User: The target is an EthD domain-containing protein from Agaricomycetidae. Where does this 71-residue minibinder sit on it?

Target: MFQTVLTHPPLHSQLPSRAMSIRTDRVRLAGFLKKKQDLTTEEFLSYWLNNHGKLFSSLEIVKKNLLKYEQCHPSATAAGSLGQFIPLANWDGMVIFEGESYEKIMEVFTSTEYLNTAVPDEKNFLDREATQFLALDIATIHLQNGSQGLASL

Starting binder: SLAKILKKMLERMKELRAASSGKDAEKLDEAIEKTQKVLDDYIAKGGNSRAADAEAVTEFLNIYMRFFGLQ

Predicted complex (target, then binder):
Amino acid sequence: MFQTVLTHPPLHSQLPSRAMSIRTDRVRLAGFLKKKQDLTTEEFLSYWLNNHGKLFSSLEIVKKNLLKYEQCHPSATAAGSLGQFIPLANWDGMVIFEGESYEKIMEVFTSTEYLNTAVPDEKNFLDREATQFLALDIATIHLQNGSQGLASL
Amino acid sequence: SLAKILKKMLERMKELRAASSGKDAEKLDEAIEKTQKVLDDYIAKGGNSRAADAEAVTEFLNIYMRFFGLQ
């Protein structure tokens, strides 16, 4: 009587994928932002979130092409305390863009919408010459519950 | 395709170069040479792999963003 063993998927195949490999369903581009010299960090982070973030996320090409747009704001409390003893990141903010392909992401940054609206707005808060971008592969090693799809709305 | 987008970015840089002079033109000449090499290498690799795409995007975007908006 060996039907039960053969008719069930292996236990390993029934679990959420342990991302022991690079994901093929999406790609990630990180931006490491430097603020305009004449802004305080607080002014930079506020403008980035409340002004630029709203503008960028309102673009139709962004809604169409990006699976994720996240702004990572350094914690002012943690940065102040830790910086006395440990070198900190050489940037003022980090942004994550995800899409199904680099073509989809790059369509955003070469679009007329981006060039005519977001790029001029970046002059208000961003040092574009010092800001750097890096394409990233993603390996999801641990994902609690997998319920994050429900929370993304 | 990504190659088509990269070619479009390079053409925009060349258009900006044609309207530029002095130090700005020198910076654009260097940037165009560098991005042309990136594009040629990408095409030579056959393109269309995640690794080739990631490398080309990273190199192009870091150069391109310096010139559009604040130039």

Advisor: Its first and third helices lie against the target helix carrying Tyr102 and Met106, and the third also follows the target strand around Phe133. The structures, and every verdict on whether a change helps binding, are computed rather than measured. Each mutant is built on and compared with the baseline, the best design so far.

User: What does Arg50Phe/Asp53Leu do to predicted affinity?

Advisor: It reduces it sharply. In the binder's third helix, Leu53 still touches target Tyr102, but Phe50 cannot keep arginine's salt bridge to target Asp137. Losing that polar partner may contribute.

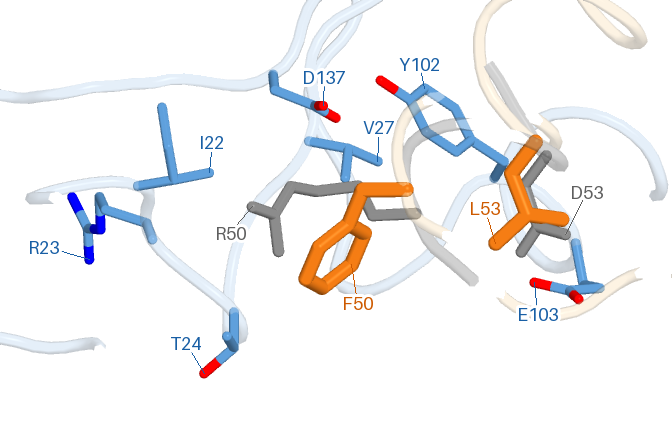
Arg50Phe/Asp53Leu near target Tyr102 and Asp137, with old side chains gray, new ones orange and target residues blue. Dashes in these pictures mark polar contacts in a single prediction; a bond that most other predictions lack is treated as absent in the text.

User: Does Met65Phe/Leu70Pro make a better binder?

Advisor: Yes, it is predicted to, and this becomes the baseline. Binder Phe65 keeps methionine's contact with target Phe133 and trades target Tyr114 for packing against Glu122 and Arg128, suggesting a ring fits well there. Loop position 70 only grazes the target either way, though its contribution cannot be separated.

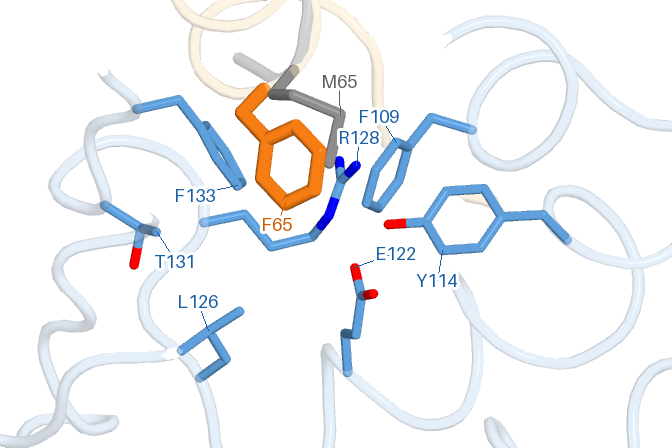
Met65Phe among target Tyr114, Glu122, Arg128 and Phe133.

User: Does it bind better with Thr58Tyr/Asn62Leu?

Advisor: No, far worse in the prediction. Binder Thr58 and Asn62 hydrogen-bond to the target backbone at Ala135 and Phe133. Tyr58 offers only packing and Leu62 has no steady contact, so this strand appears to need polar partners.

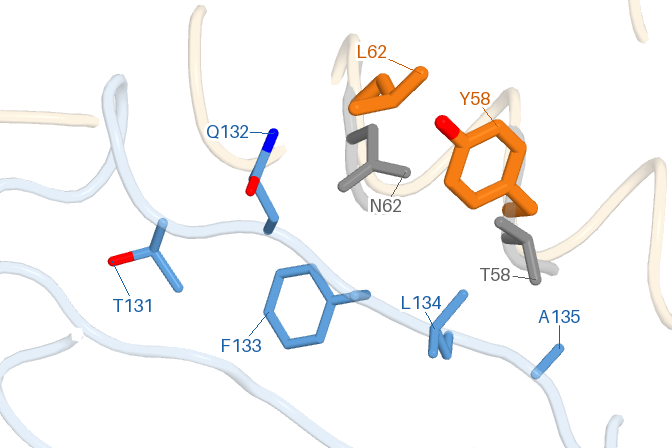
Thr58Tyr/Asn62Leu beside target Phe133, Leu134 and Ala135.

User: Suppose someone swaps in Arg50Ile/Val57Trp. Is that an upgrade?

Advisor: No, a large predicted downgrade. Baseline Arg50 pairs with target Asp137, and Val57 rests against target Tyr102 and Met106. Tryptophan may be too bulky, but the mutant cannot be placed reliably, leaving its contacts unknown.

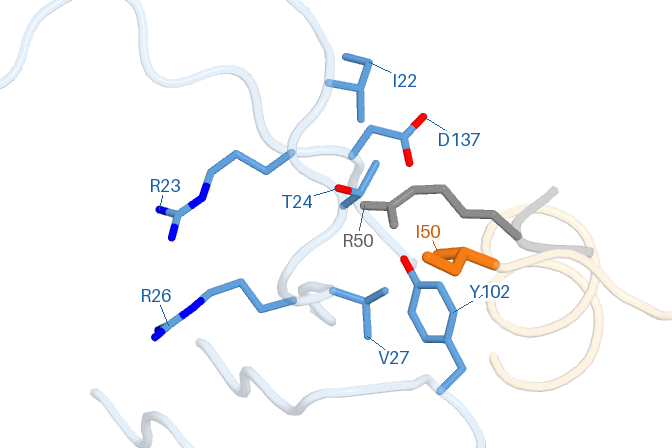
Arg50Ile, laid onto the earlier design's pose, near target Arg23 and Asp137.

User: How does Leu6Ser/Phe60Asn affect affinity?

Advisor: Predicted affinity falls. Binder Phe60 lies against target Met106, which binder Leu6 also brushes, and neither polar replacement holds a contact. The methionine probably loses useful hydrophobic cover.

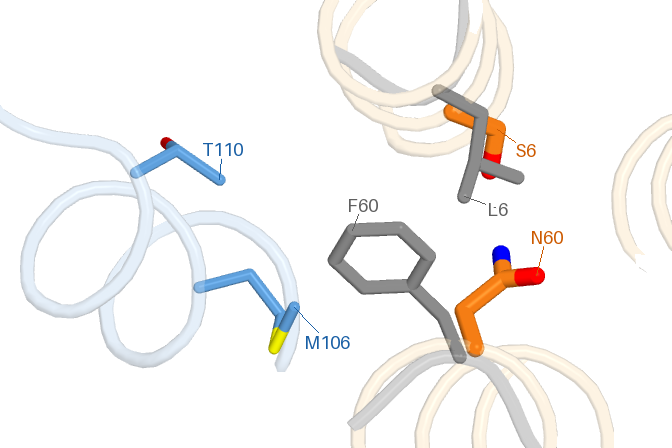
Leu6Ser/Phe60Asn near target Met106 and Thr110.

User: Does Lys27Ile/Leu61Phe improve the binder?

Advisor: No, it is modelled as worse. In the second helix, Ile27 gives up lysine's salt bridge to target Glu129, while Phe61 touches the same hydrophobic residues as leucine. Either the lost charge or the stiffer ring could be responsible.

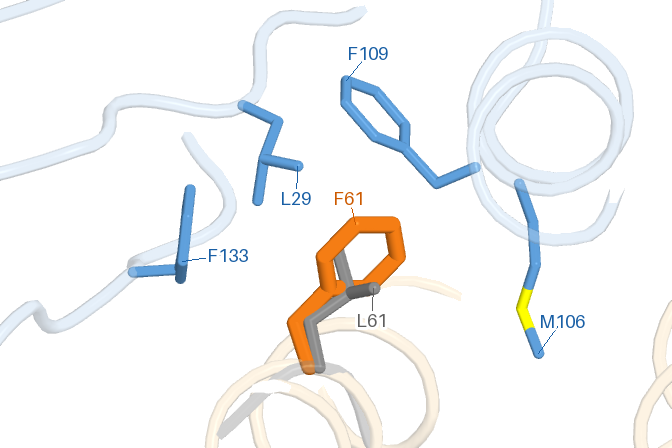
Leu61Phe among target Leu29, Met106, Phe109 and Phe133.

User: Is binding better with Arg50Pro/Thr58Tyr?

Advisor: No, it is expected to be much worse. Pro50 loses arginine's bonds to target Asp137 and the backbone of Arg23 and Arg26, and Tyr58 loses the bond to target Ala135. Proline may also disturb the helix.

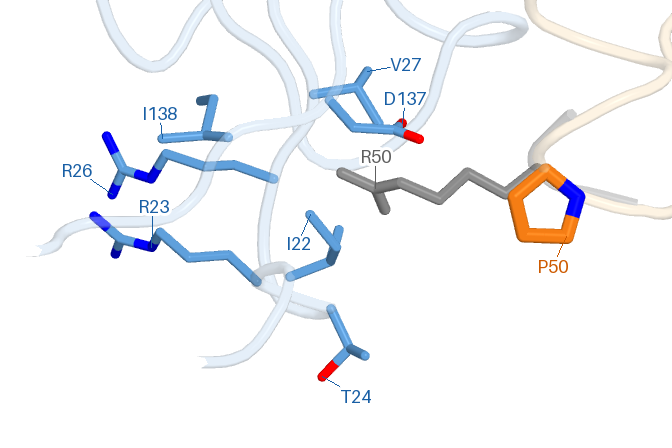
Arg50Pro near target Arg23, Arg26 and Asp137.

User: Would Arg50Gln/Leu61Met be an upgrade?

Advisor: Yes, a predicted upgrade, and both changes join the baseline. Gln50 replaces the salt bridge to target Asp137 with a hydrogen bond, keeps the bond to target Arg23's backbone, and adds packing with target Val27 and Tyr102. A positive charge thus seems dispensable. Met61 retains leucine's partners, perhaps fitting them more flexibly.

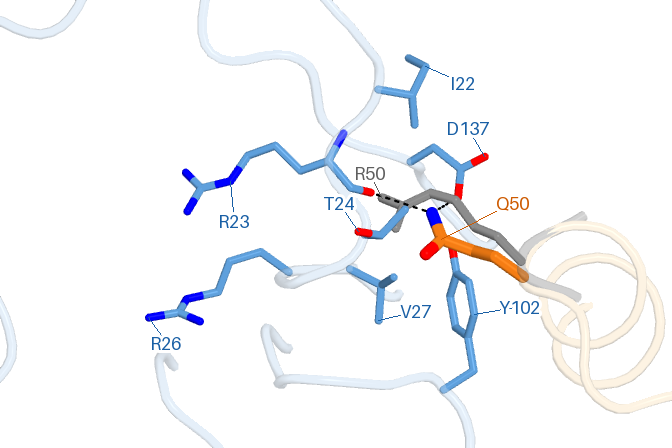
Arg50Gln among target Arg23, Val27, Tyr102 and Asp137.

User: What does Asp53Lys/Met61Glu do to affinity?

Advisor: It lowers computed affinity. Lys53 gains a salt bridge to target Glu103, but Glu61 puts a charge where methionine meets target Leu29, Phe109 and Phe133. Stripping water from that carboxylate probably costs more than the bridge returns.

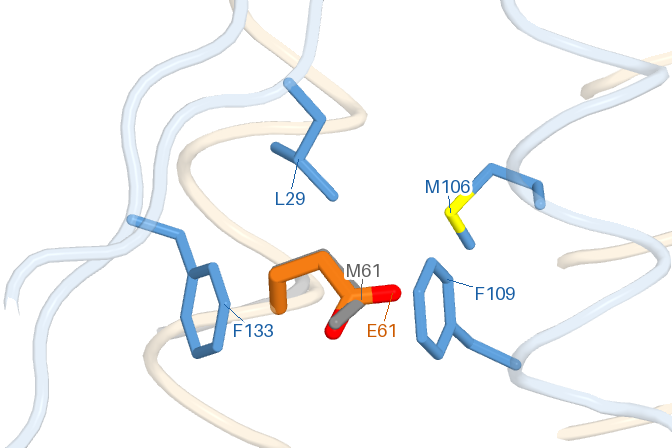
Met61Glu among target Leu29, Phe109 and Phe133.

User: Does Met61Trp/Tyr64Glu make a better binder?

Advisor: No, a far worse one by prediction. Trp61 loses methionine's contact with target Met106. Glu64 pairs with target Arg128 but abandons tyrosine's packing against target Phe109 and Leu115. Crowding and lost hydrophobic contact are both plausible causes.

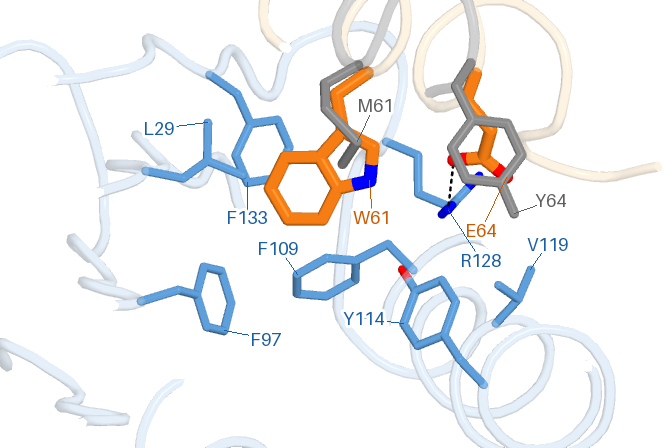
Met61Trp/Tyr64Glu near target Phe109, Arg128 and Phe133.

User: Does it bind better with Asn62Phe/Phe65His?

Advisor: No, predicted binding is worse. Phe62 loses asparagine's hydrogen bond to the backbone of target Phe133 and finds no lasting partner. The smaller, more polar His65 keeps target Arg128 and Phe133 but no longer reaches Glu122 or Thr131.

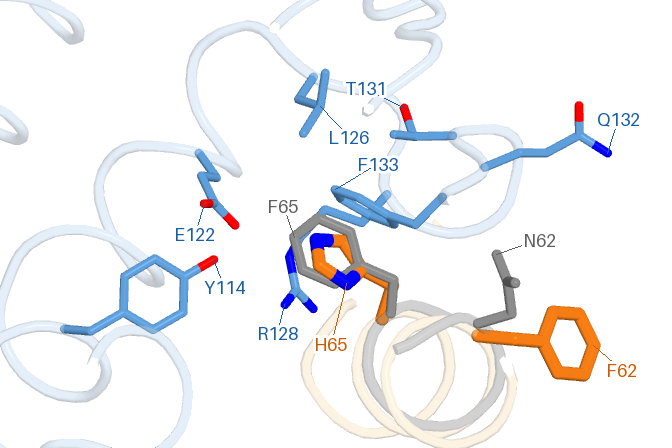
Asn62Phe/Phe65His near target Glu122, Arg128, Thr131 and Phe133.

User: Suppose Asp53Trp/Ala54Met goes in. Is that an upgrade?

Advisor: No, a steep downgrade in the model. Both larger residues keep target Tyr102 and touch more besides, yet binder Gln50 loses its hold on target Arg23 and Val27. The added bulk may displace a useful neighbor.

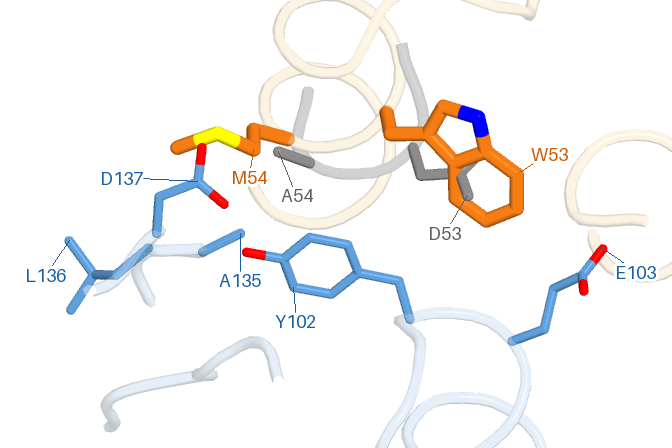
Asp53Trp/Ala54Met beside target Tyr102, Glu103 and Ala135.

User: What happens to affinity with Phe65Trp/Phe68Trp?

Advisor: It is predicted to drop. Trp65 adds hydrogen bonds to target Tyr114 and Glu122, and Trp68 reaches target Leu115. Those gains do not explain the result, though packing lost at binder Ile5, Gln50 and Phe60 may offset them.

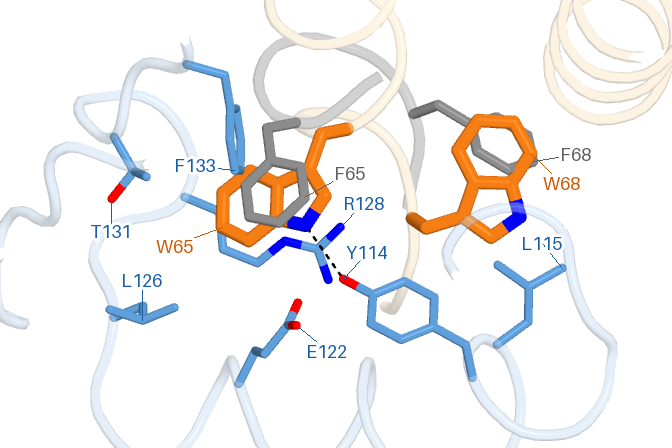
Phe65Trp/Phe68Trp near target Tyr114, Leu115 and Glu122.

User: Does Ser1Tyr/Val57Trp improve the binder?

Advisor: No, it is computed to be much worse. No trustworthy pose shows what becomes of Ser1's backbone bond to target Glu103 or Val57's packing. Both mutants carrying Trp57 behave this way, suggesting limited room against target Tyr102 and Met106, although neither isolates it.

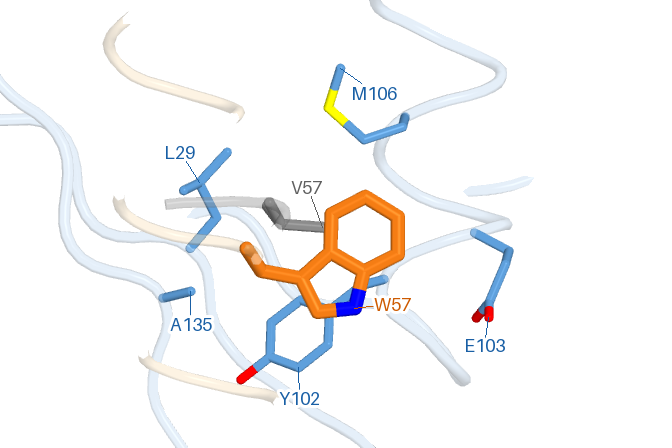
Val57Trp beside target Tyr102 and Met106.

User: Is binding better with Ala54Tyr/Phe65Asn?

Advisor: No, far worse, as modelled. Asn65 hydrogen-bonds to target Arg128 but loses the ring's contacts with target Glu122 and Thr131. Tyr54 keeps target Tyr102 and adds Ala135, yet may be oversized for alanine's place.

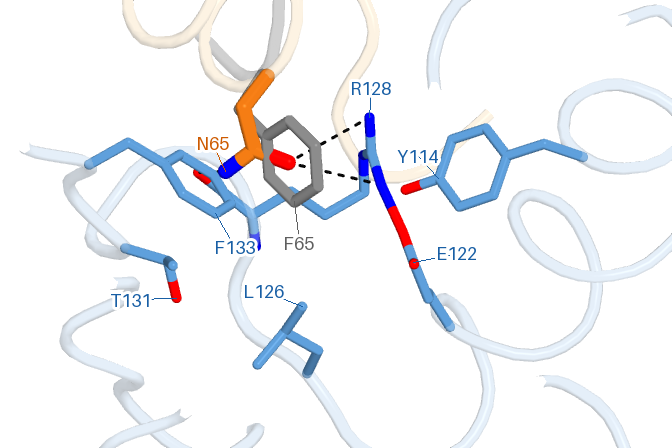
Phe65Asn among target Glu122, Arg128, Thr131 and Phe133.

User: Would swapping in Tyr64Phe/Gly69Val be an upgrade?

Advisor: Yes, a computed upgrade, and it becomes the baseline. Without the hydroxyl, binder Phe64 gives up its hydrogen bond and packing with target Phe109 and lies against target Tyr114 and Leu115, which may suit a nonpolar ring. Gly69 scarcely meets the target and Val69 makes no steady contact, so any effect there is probably indirect.

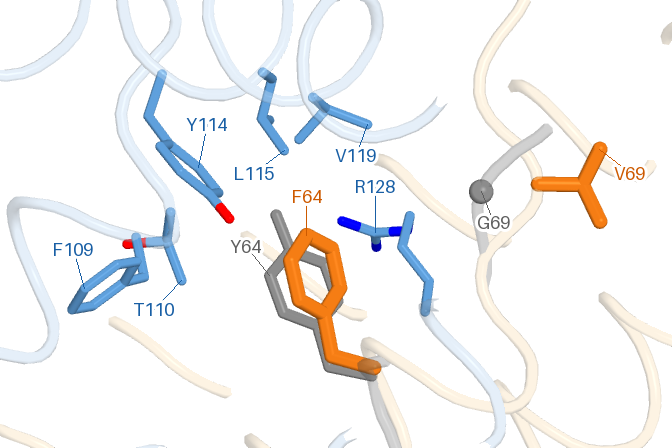
Tyr64Phe/Gly69Val near target Phe109, Tyr114 and Leu115.

User: What does Ser1Tyr/Met61Arg do to affinity?

Advisor: It greatly reduces predicted affinity. The binder's placement is too uncertain to assign contacts. Arginine would bring charge into methionine's hydrophobic pocket, but Tyr1 also appears in an earlier unplaceable mutant and may share the blame.

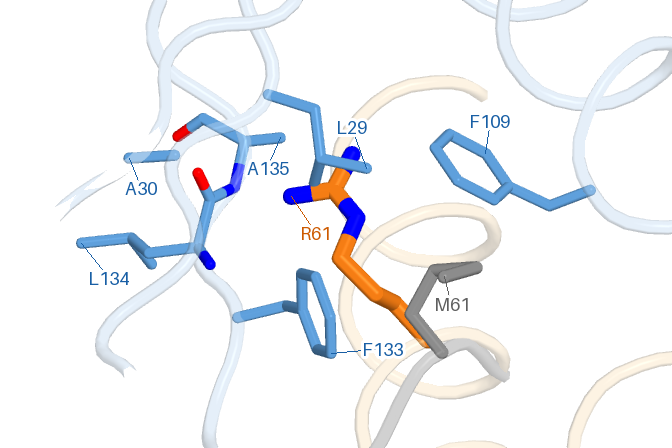
Met61Arg, laid onto the earlier design's pose, near target Leu29, Phe109 and Phe133.

User: Does Leu6Thr/Pro70Val make a better binder?

Advisor: No, it is predicted to be about the same, so the baseline stays. Thr6 only brushes target Met106, where leucine packs. Val70 exchanges proline's packing against target Val119 and Lys123 for a backbone hydrogen bond to that lysine. These positions seem to tolerate modest trades.

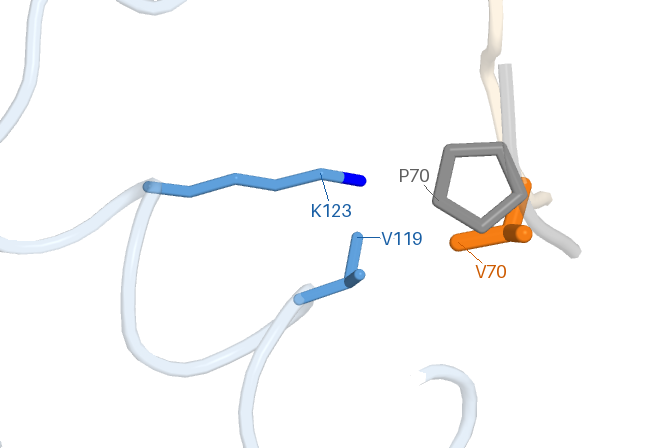
Pro70Val beside target Val119 and Lys123.

User: Which design is best overall?

Advisor: The one carrying Arg50Gln/Leu61Met/Tyr64Phe/Met65Phe/Gly69Val/Leu70Pro. It is predicted to bind far better than the start, with a confidently modelled interface.

Final binder: SLAKILKKMLERMKELRAASSGKDAEKLDEAIEKTQKVLDDYIAKGGNSQAADAEAVTEFMNIFFRFFVPQ

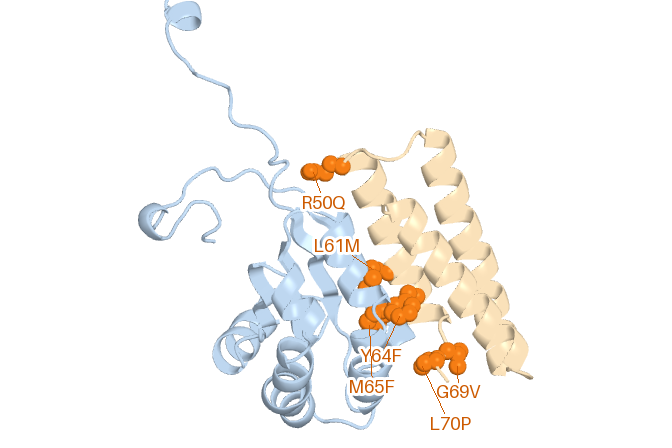
The final complex, with the target pale blue, the binder pale orange and side chains that differ from the start as orange spheres.

User: What does this target want from a binder?

Advisor: The predictions favor a third helix that combines fitted hydrophobic packing with polar anchors, though paired changes leave individual roles inferred. For packing, they favor methionine or leucine at binder position 61 against target Leu29, Phe109 and Phe133, with phenylalanines at 60, 64 and 65. The first helix adds nonpolar cover over target Met106.

For anchors, they favor binder Gln50 bonding to target Arg23 and Asp137, binder Thr58 and Asn62 bonding to the strand backbone, and possibly binder Lys27 pairing with target Glu129.

They disfavor bulk at binder positions 54 and 57, charges or aromatic rings at 61, polar or oversized replacements for Phe65, and trading the anchors' hydrogen bonds for more hydrophobic surface.